The chemical problem at this site is that greasy and charged surfaces sit side by side. The target, a VOC family protein from Actinomycetes, presents strands that mix aromatic, aliphatic and charged side chains, along with an acidic stretch of helix and nearby loops. A binder has to bury nonpolar surface without leaving the polar groups around it short of partners.

The binder here is a nanobody. All structures and binding outcomes come from computation, and none has been measured.

Target sequence: MTVAPQQSGVLRGIAVAVQDTAAAERLLGRVTDLPVTVRDGDRWTALEAGGLTVALTVTEELPGGAAVSLNVKVADVAAAHEELIAAGALSVMAPALTAHEERAAVRLGDSVVLSVYRSLPRQA

Starting nanobody: QLQLVESGGGLVQAGGSMRLSCAASRNFSDFPRGWHRQAPGKQRELVAKIYSGDPDYADSVKGRFTISRDNTKNTVYLQMNSLKVEDTAVYYCAAYIHFRANDYWGQGTQVTVSS

Folding the sequences together gives this model.
């Protein structure tokens, strides 16, 4: 008998901290052609990969100084965060509102966080 | 650095209309953009956002407020109609990138709706 998750979240993004976002984009471009959806100087470059956002960024832009953030859309951020803590995860960011999202994050490994979020306004 | 400057706020009677503008210091057509508001004693809330698809609105303003953009002028607008006293707040322009924690904000413009 399988136990279904409390929420059926969807992976929507992977953000990766690199030393030089332009160089990383150029190298990635040698093996694939992903449209850029937004570029903010040398701090953030978002690429579209078939419904998934791949972001090249710097550590200052990721929770907990992580090198990788997996970004999963959920219906209820507080509930997802509580479930992850109950399962033994270390919280990196308690549920909080940003300008356009509610987010929380937990540690998956030394350099990897799992971020859960929902869009604002509530999509009801 | 991206700088955002709001304008167009002020005093308006209930039932009236007002248009807010937000001018960016450089091209920001790649950014999702939005308007937020903060009433006295309340948390800041998202009012409207726009990017590549149809705009999204908070339920409290649907049908009354319209967000629009003019990318050639690096400007985003909020048209506010049928204003209510409850719409009284400081209105902030923001530009943000999905999954990125650090957002750009304007200084805000006061909108006061009197009965």
């Amino acid at each position: 008998m399988t136990v279904a998750p409390q929420q059926s979240g969807v992976l929507r993004g992977i953000a990766v901290a690199v030393q030089d976002t332009a160089a990383a984009e150029r190298l990635l471009g040698r093996v694939t052609d992903l449209p850029v959806t937004v570029r903010d100087g040398d701090r953030w470059t978002a690429l579209e990969a078939g419904g998934l956002t791949v972001a090249l960024t710097v550590t200052e832009e990721l929770p907990g100084g992580a090198a990788v953030s997996l970004n999963v859309k959920v219906a209820d951020v507080a509930a997802a965060h509580e479930e992850l803590i109950a399962a033994g995860a270390l919280s990196v960011m308690a549920p909080a509102l940003t300008a356009h999202e509610e987010r929380a994050a937990v540690r998956l490994g030394d350099s990897v966080v799992l971020s859960v979020y929902r869009s604002l306004p509530r999509q009801a | 650095q991206l700088q955002l400057v709001e304008s167009g706020g002020g005093l308006v009677q209930a039932g009236g209309s007002m248009r807010l503008s937000c001018a960016a210091s450089r091209n920001f057509s790649d950014f999702p953009r939005g308007w937020h508001r903060q009433a006295p004693g309340k948390q800041r809330e998202l009012v409207a956002k726009i990017y590549s698809g149809d705009p999204d609105y908070a339920d409290s303003v649907k049908g009354r407020f319209t967000i629009s953009r003019d990318n050639t002028k690096n400007t985003v607008y909020l048209q506010m109609n049928s204003l209510k006293v409850e719409d009284t707040a400081v209105y902030y322009c923001a530009a943000y990138i999905h999954f990125r924690a650090n957002d750009y904000w304007g200084q805000g413009t006061q909108v006061t709706v009197s009965s």

Numbering is sequential along each chain and follows no antibody scheme. Target residues are always identified as such, and all others belong to the nanobody. Each candidate is made from the best design so far, the parent, and compared with it.

Due to I97A, the predicted interaction is badly undermined. In the parent, Ile97 of CDR3 rests against target Val38 and Trp44, a nonpolar patch on the strands. With alanine there, no reliable binding pose emerges. A lone methyl group probably cannot cover the surface that the branched side chain buried, so Ile97 stays.

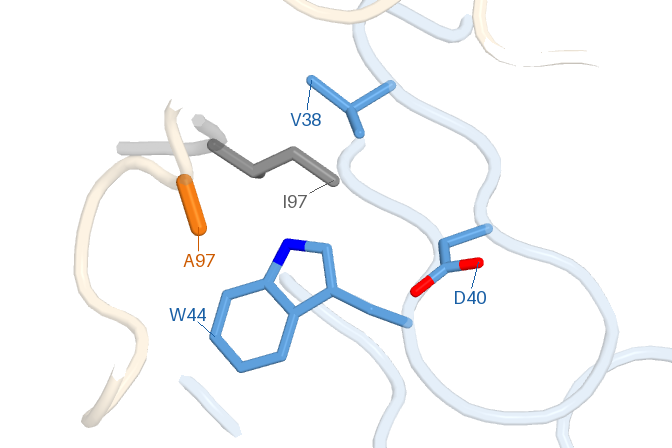
I97A beside target Val38, Asp40 and Trp44, with the old side chain in gray, the new one in orange and target residues in blue. Here and below, any dashes link polar atoms that lie close in one sampled model; the description keeps to bonds found in a majority of the models.

When Y96R is introduced, the modelled complex is far weaker. Tyr96 in CDR3 lies against the target loop at Ala99 and His100, whereas the arginine candidate cannot be placed with confidence. A long, charged side chain may be hard to accommodate so close to that loop. The parent is unchanged.

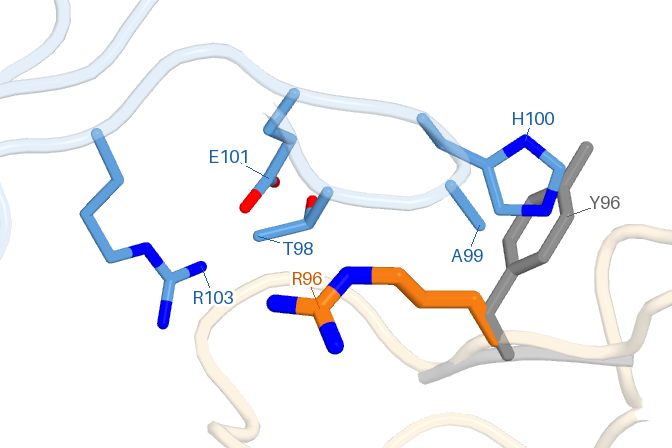
Y96R with target Thr98, Ala99, His100, Glu101 and Arg103.

Predicted affinity after D30T, A101Y and N102G stands far below that of the parent. Before the changes, Asp30 in CDR1 touches target Val38. In CDR3, Ala101 only grazes target Glu61 and Arg103, while Asn102 packs against and hydrogen-bonds to that glutamate. The candidate has no dependable pose. Glycine removes a hydrogen-bonding amide and tyrosine adds considerable bulk, but the blame cannot be divided among the three changes, and none is kept.

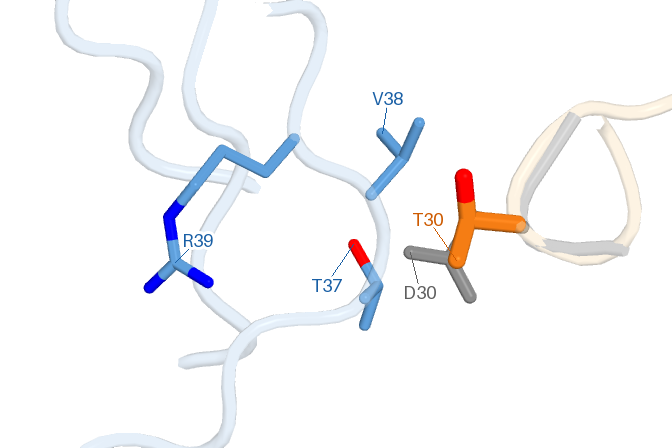
D30T near target Thr37, Val38 and Arg39, with the candidate laid onto the parent's pose.

Let's talk about N102D. It is predicted to hurt binding severely. Aspartate has nearly the shape of asparagine, but it cannot ordinarily donate the side-chain hydrogen bond to target Glu61, and it brings negative charge toward an acidic helix. That is a plausible explanation, though there is no trustworthy pose to check it against. Asn102 stays.

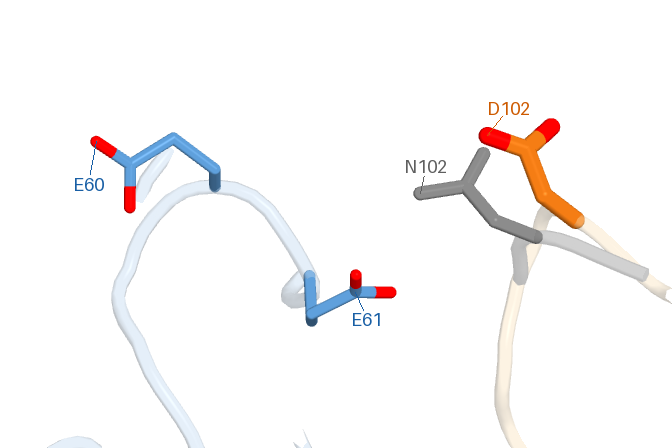
N102D with target Glu60 and Glu61.

P32I seems to enhance affinity in the prediction. Pro32 in CDR1 has no steady contact with the target, and isoleucine just reaches target His100. Elsewhere, Ala101 gains packing and Asn102 a backbone hydrogen bond, both with target Glu61, while Asp103 lets go of target Ala99. The new direct contact is so small that the benefit may instead come from lifting proline's backbone constraint and letting the loops settle. This candidate becomes the parent.

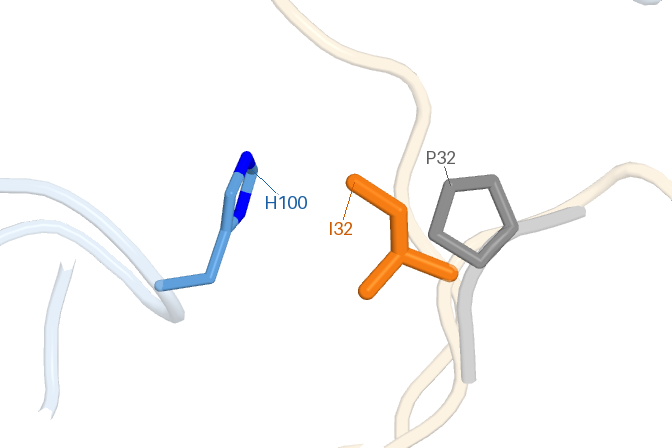
P32I with target His100.

As a variant of the parent, Y104K is expected to be a much weaker binder. Tyr104, at the end of CDR3, both leans on and hydrogen-bonds to target Asp40. You might expect lysine to form a salt bridge there, but it makes no lasting target contact. Leu46 also loses target Leu120, and the newly gained contacts with target Glu61 disappear. A flexible charge is apparently a poor substitute for a ring that holds its hydroxyl in place, so tyrosine stays.

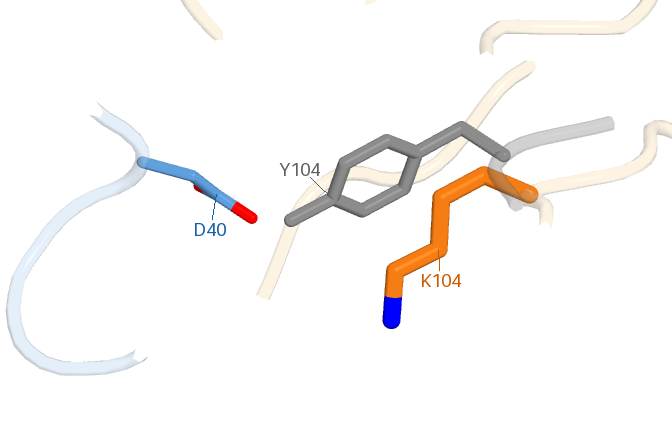
Y104K with target Asp40.

Due to D30F, I97V and R100D together, the computed interaction is heavily undermined. Arg100 in CDR3 forms salt bridges with target Asp40 and Glu61 and lies against target Trp44, so aspartate would put a negative charge among acids. Meanwhile, valine trims the hydrophobic contact at position 97, and phenylalanine adds bulk beside target Val38. No convincing pose results, and the set is dropped. The charge reversal is a natural suspect, but it is not isolated here.

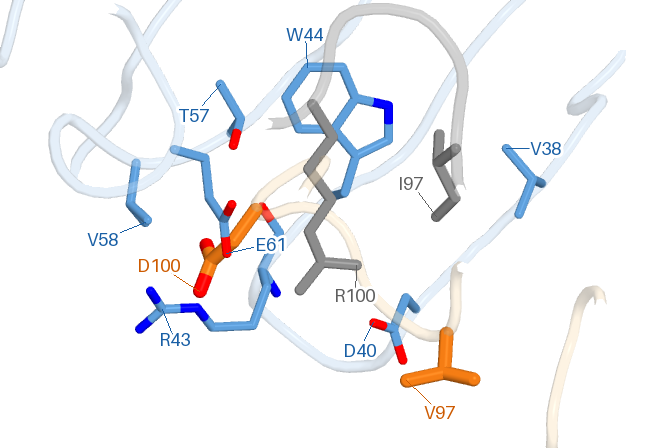
R100D and I97V laid onto the parent's pose, with target residues including Val38, Asp40, Arg43, Trp44 and Glu61.

When R100S is introduced, the complex is predicted to be weaker. Serine still touches target Trp44, hydrogen-bonds to target Glu61 and keeps the backbone hydrogen bond to target Arg103. However, the salt bridges are gone, and the contacts of Ala101 and Asn102 with target Glu61 rearrange. Arginine's pairing with the acids seems to outweigh the cost of sitting near the like charge of target Arg43. Arg100 is retained.

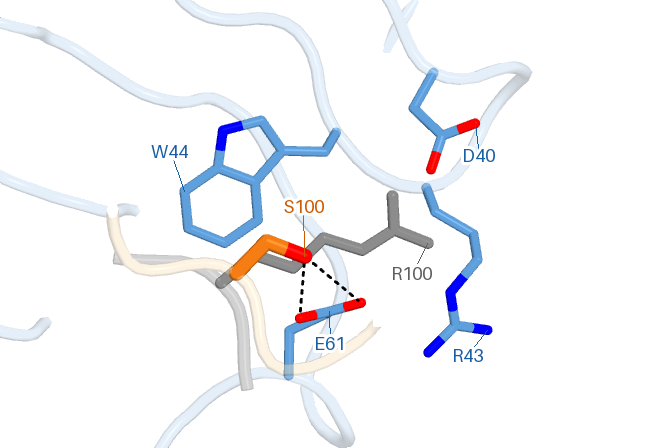
R100S with target Asp40, Arg43, Trp44 and Glu61.

Modelled affinity after Y96G stands far above that of the parent. Glycine gives up the ring's packing on target Ala99 and His100, and only brushes the latter. In exchange, Ile32 now packs against target His100, the Phe99 backbone hydrogen-bonds to target Glu101, and Asp103 regains its bond to the backbone of target Ala99. Some CDR3 contacts with target Glu61 and Arg103 are lost.

Taken with the arginine result, this suggests that bulk at position 96 obstructs a better fit, although glycine's backbone freedom could also contribute. A side chain can touch the target and still be a net cost. Y96G is carried forward.

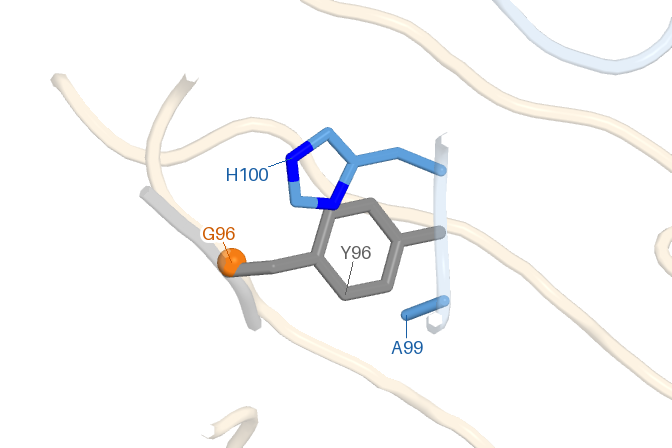
Y96G with target Ala99 and His100.

Let's talk about F31K, F99Q and Y104N. Together they are predicted to hurt binding greatly. In the parent, Phe31 of CDR1 covers target Val38 and Asp40, and Tyr104 engages the same aspartate. Phe99 of CDR3 nestles among target Arg12, Gly13, Thr53, Asn71 and Tyr117. With all three rings replaced by polar side chains, the nanobody finds no clear docking position. Lost aromatic packing is the likely cause, though each change's share is unknown. The parent stands.

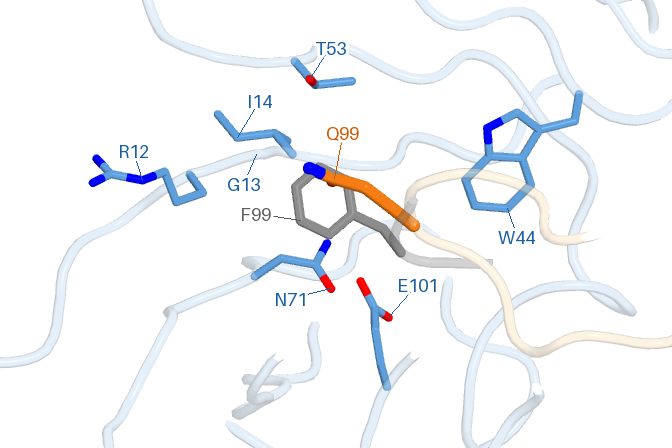
F99Q laid onto the parent's pose, with target residues including Arg12, Gly13, Trp44, Thr53 and Asn71.

N102Y seems to diminish predicted affinity sharply. The parent's Asn102 hydrogen-bonds to target Glu61, and the tyrosine candidate yields no reliable pose. Since both a like-sized acid and a large neutral ring fare badly, charge alone cannot be the explanation. The position probably needs a compact hydrogen-bond donor, and asparagine stays.

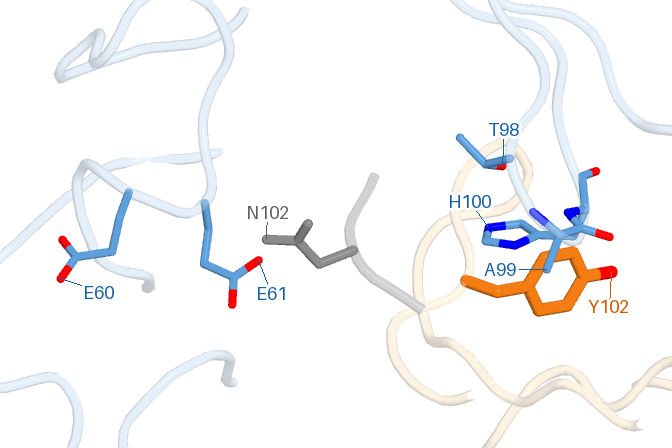
N102Y laid onto the parent's pose, with target Glu60, Glu61, Thr98, Ala99 and His100.

As a variant of the parent, A101E is computed to be a weaker binder. Ala101 only skims target Thr98, whereas the glutamate makes a backbone-to-backbone hydrogen bond with target Glu61. Arg100 and Asn102 pick up hydrogen bonds to target Arg103 and Glu60 respectively, and Phe99 loses its bond to target Glu101. These contacts do not readily explain the decline, which may reflect the cost of another carboxylate near the acidic helix. Alanine is kept.

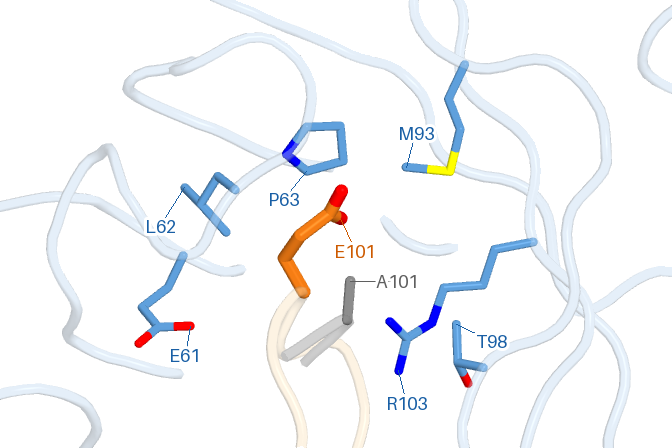
A101E with target residues including Glu61, Leu62, Pro63, Thr98 and Arg103.

Due to A94K, the modelled interaction is strongly undermined. Ala94, at the base of CDR3, scarcely reaches target Ala99. Lysine does pack there, but framework His36 loses its hydrogen bond to that residue's backbone, Asp103 loses its packing on it, and Leu46 parts from target Leu120. The long side chain appears to gain its own contact at its neighbours' expense, and it is not kept.

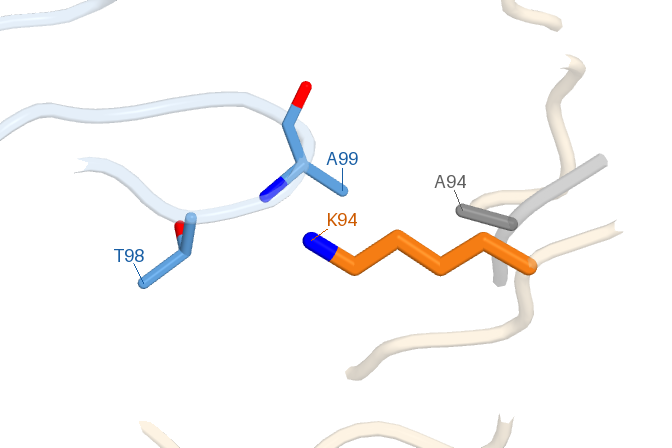
A94K with target Thr98 and Ala99.

When D30V, R33V and S52R are introduced, the predicted complex is tighter. Val30 sits against target Val38 as aspartate did, but now the pairing is nonpolar on both sides. In CDR2, Arg52 reaches the backbone of target Thr37 with a hydrogen bond, where serine had no steady contact. Position 33 in CDR1 has no lasting target contact before or after.

Elsewhere, His36 gains target Leu97, and Leu46 and Lys49 engage target His100. Phe31 loses target Val38, while Phe99 and Tyr104 lose their hydrogen bonds to target Glu101 and Asp40 respectively. No single change can be credited, and all three are carried forward.

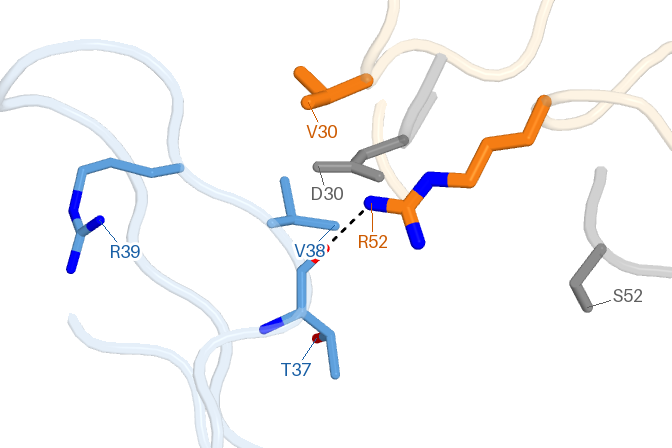
D30V and S52R with target Thr37, Val38 and Arg39.

Computed affinity after F99V stands far below that of the parent. Phe99 occupies a niche formed by target Arg12, Gly13, Trp44, Thr53, Asn71 and Tyr117. With valine, the pose shifts and the residue lands on target Leu120 instead, while Val30, His36 and Leu46 each lose packing. The ring seems to anchor the nanobody's orientation in a way this smaller hydrophobic group cannot. Phe99 stays.

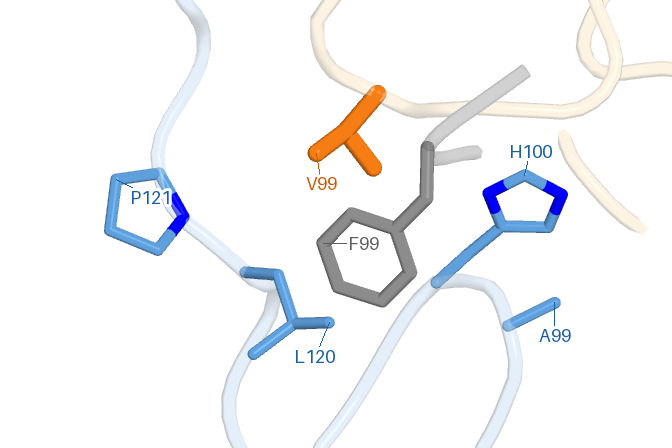
F99V with target Ala99, His100, Leu120 and Pro121, with the parent laid onto the candidate's pose.

Let's talk about V30S, I32A and Y51R. The combination is expected to hurt binding badly. In the parent, Val30 and Ile32 rest on target Val38 and His100 respectively, and Tyr51 in CDR2 lightly touches target Thr37 and Val38. The candidate cannot be docked with confidence. Shrinking the hydrophobic CDR1 side chains could be responsible, as could the added charge, and all three changes are discarded.

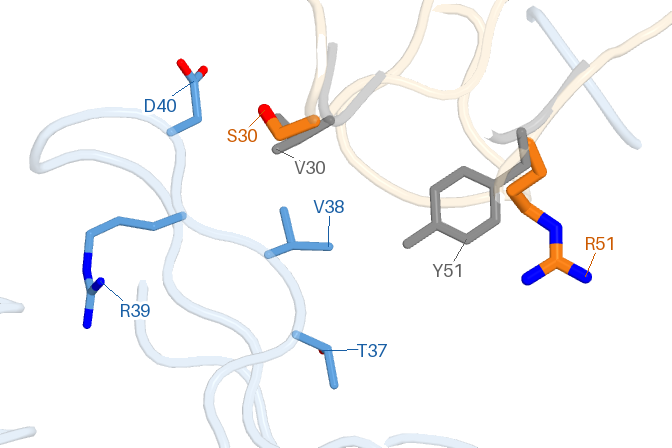
Y51R and V30S laid onto the parent's pose, with target Thr37, Val38, Arg39 and Asp40.

The best design overall carries D30V, P32I, R33V, S52R and Y96G. It is predicted to bind far better than the starting nanobody, with a confidently modelled interface.

Final sequence: QLQLVESGGGLVQAGGSMRLSCAASRNFSVFIVGWHRQAPGKQRELVAKIYRGDPDYADSVKGRFTISRDNTKNTVYLQMNSLKVEDTAVYYCAAGIHFRANDYWGQGTQVTVSS

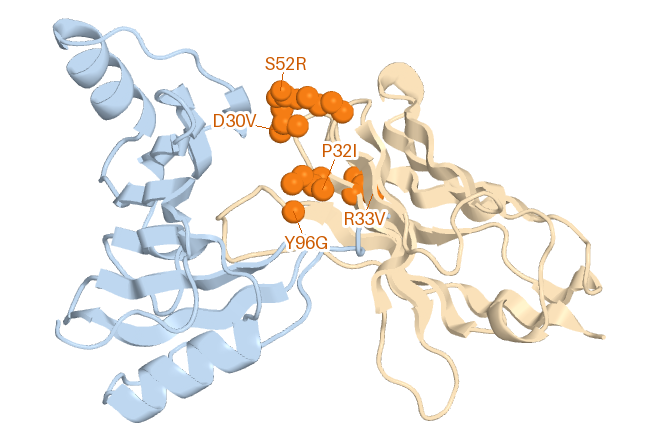
The whole final complex, with the target in pale blue, the nanobody in pale orange and side chains that differ from the start as orange spheres.

Against this target, the predictions favor a CDR3 with a hydrophobic anchor: Phe99 in the niche among the strands, and Ile97 on target Val38 and Trp44. Beside it, they favor specific partners for the acids, with Arg100 bridging target Asp40 and Glu61, Asn102 donating to target Glu61, and Tyr104 lying on target Asp40.

They also favor small residues at positions 94 and 96, apparently so that the target loop around Ala99 and His100 can meet Ile32, His36, Leu46, Lys49 and Asp103. Val30 and Arg52 suit the target strand at Thr37 and Val38, though their benefit is seen only as a set with Val33. The things to avoid are smaller side chains at 97 or 99, acids at 101 or 102, loss of the arginine at 100, bulk at 94, 96 or 102, and lysine in place of the ring at 104.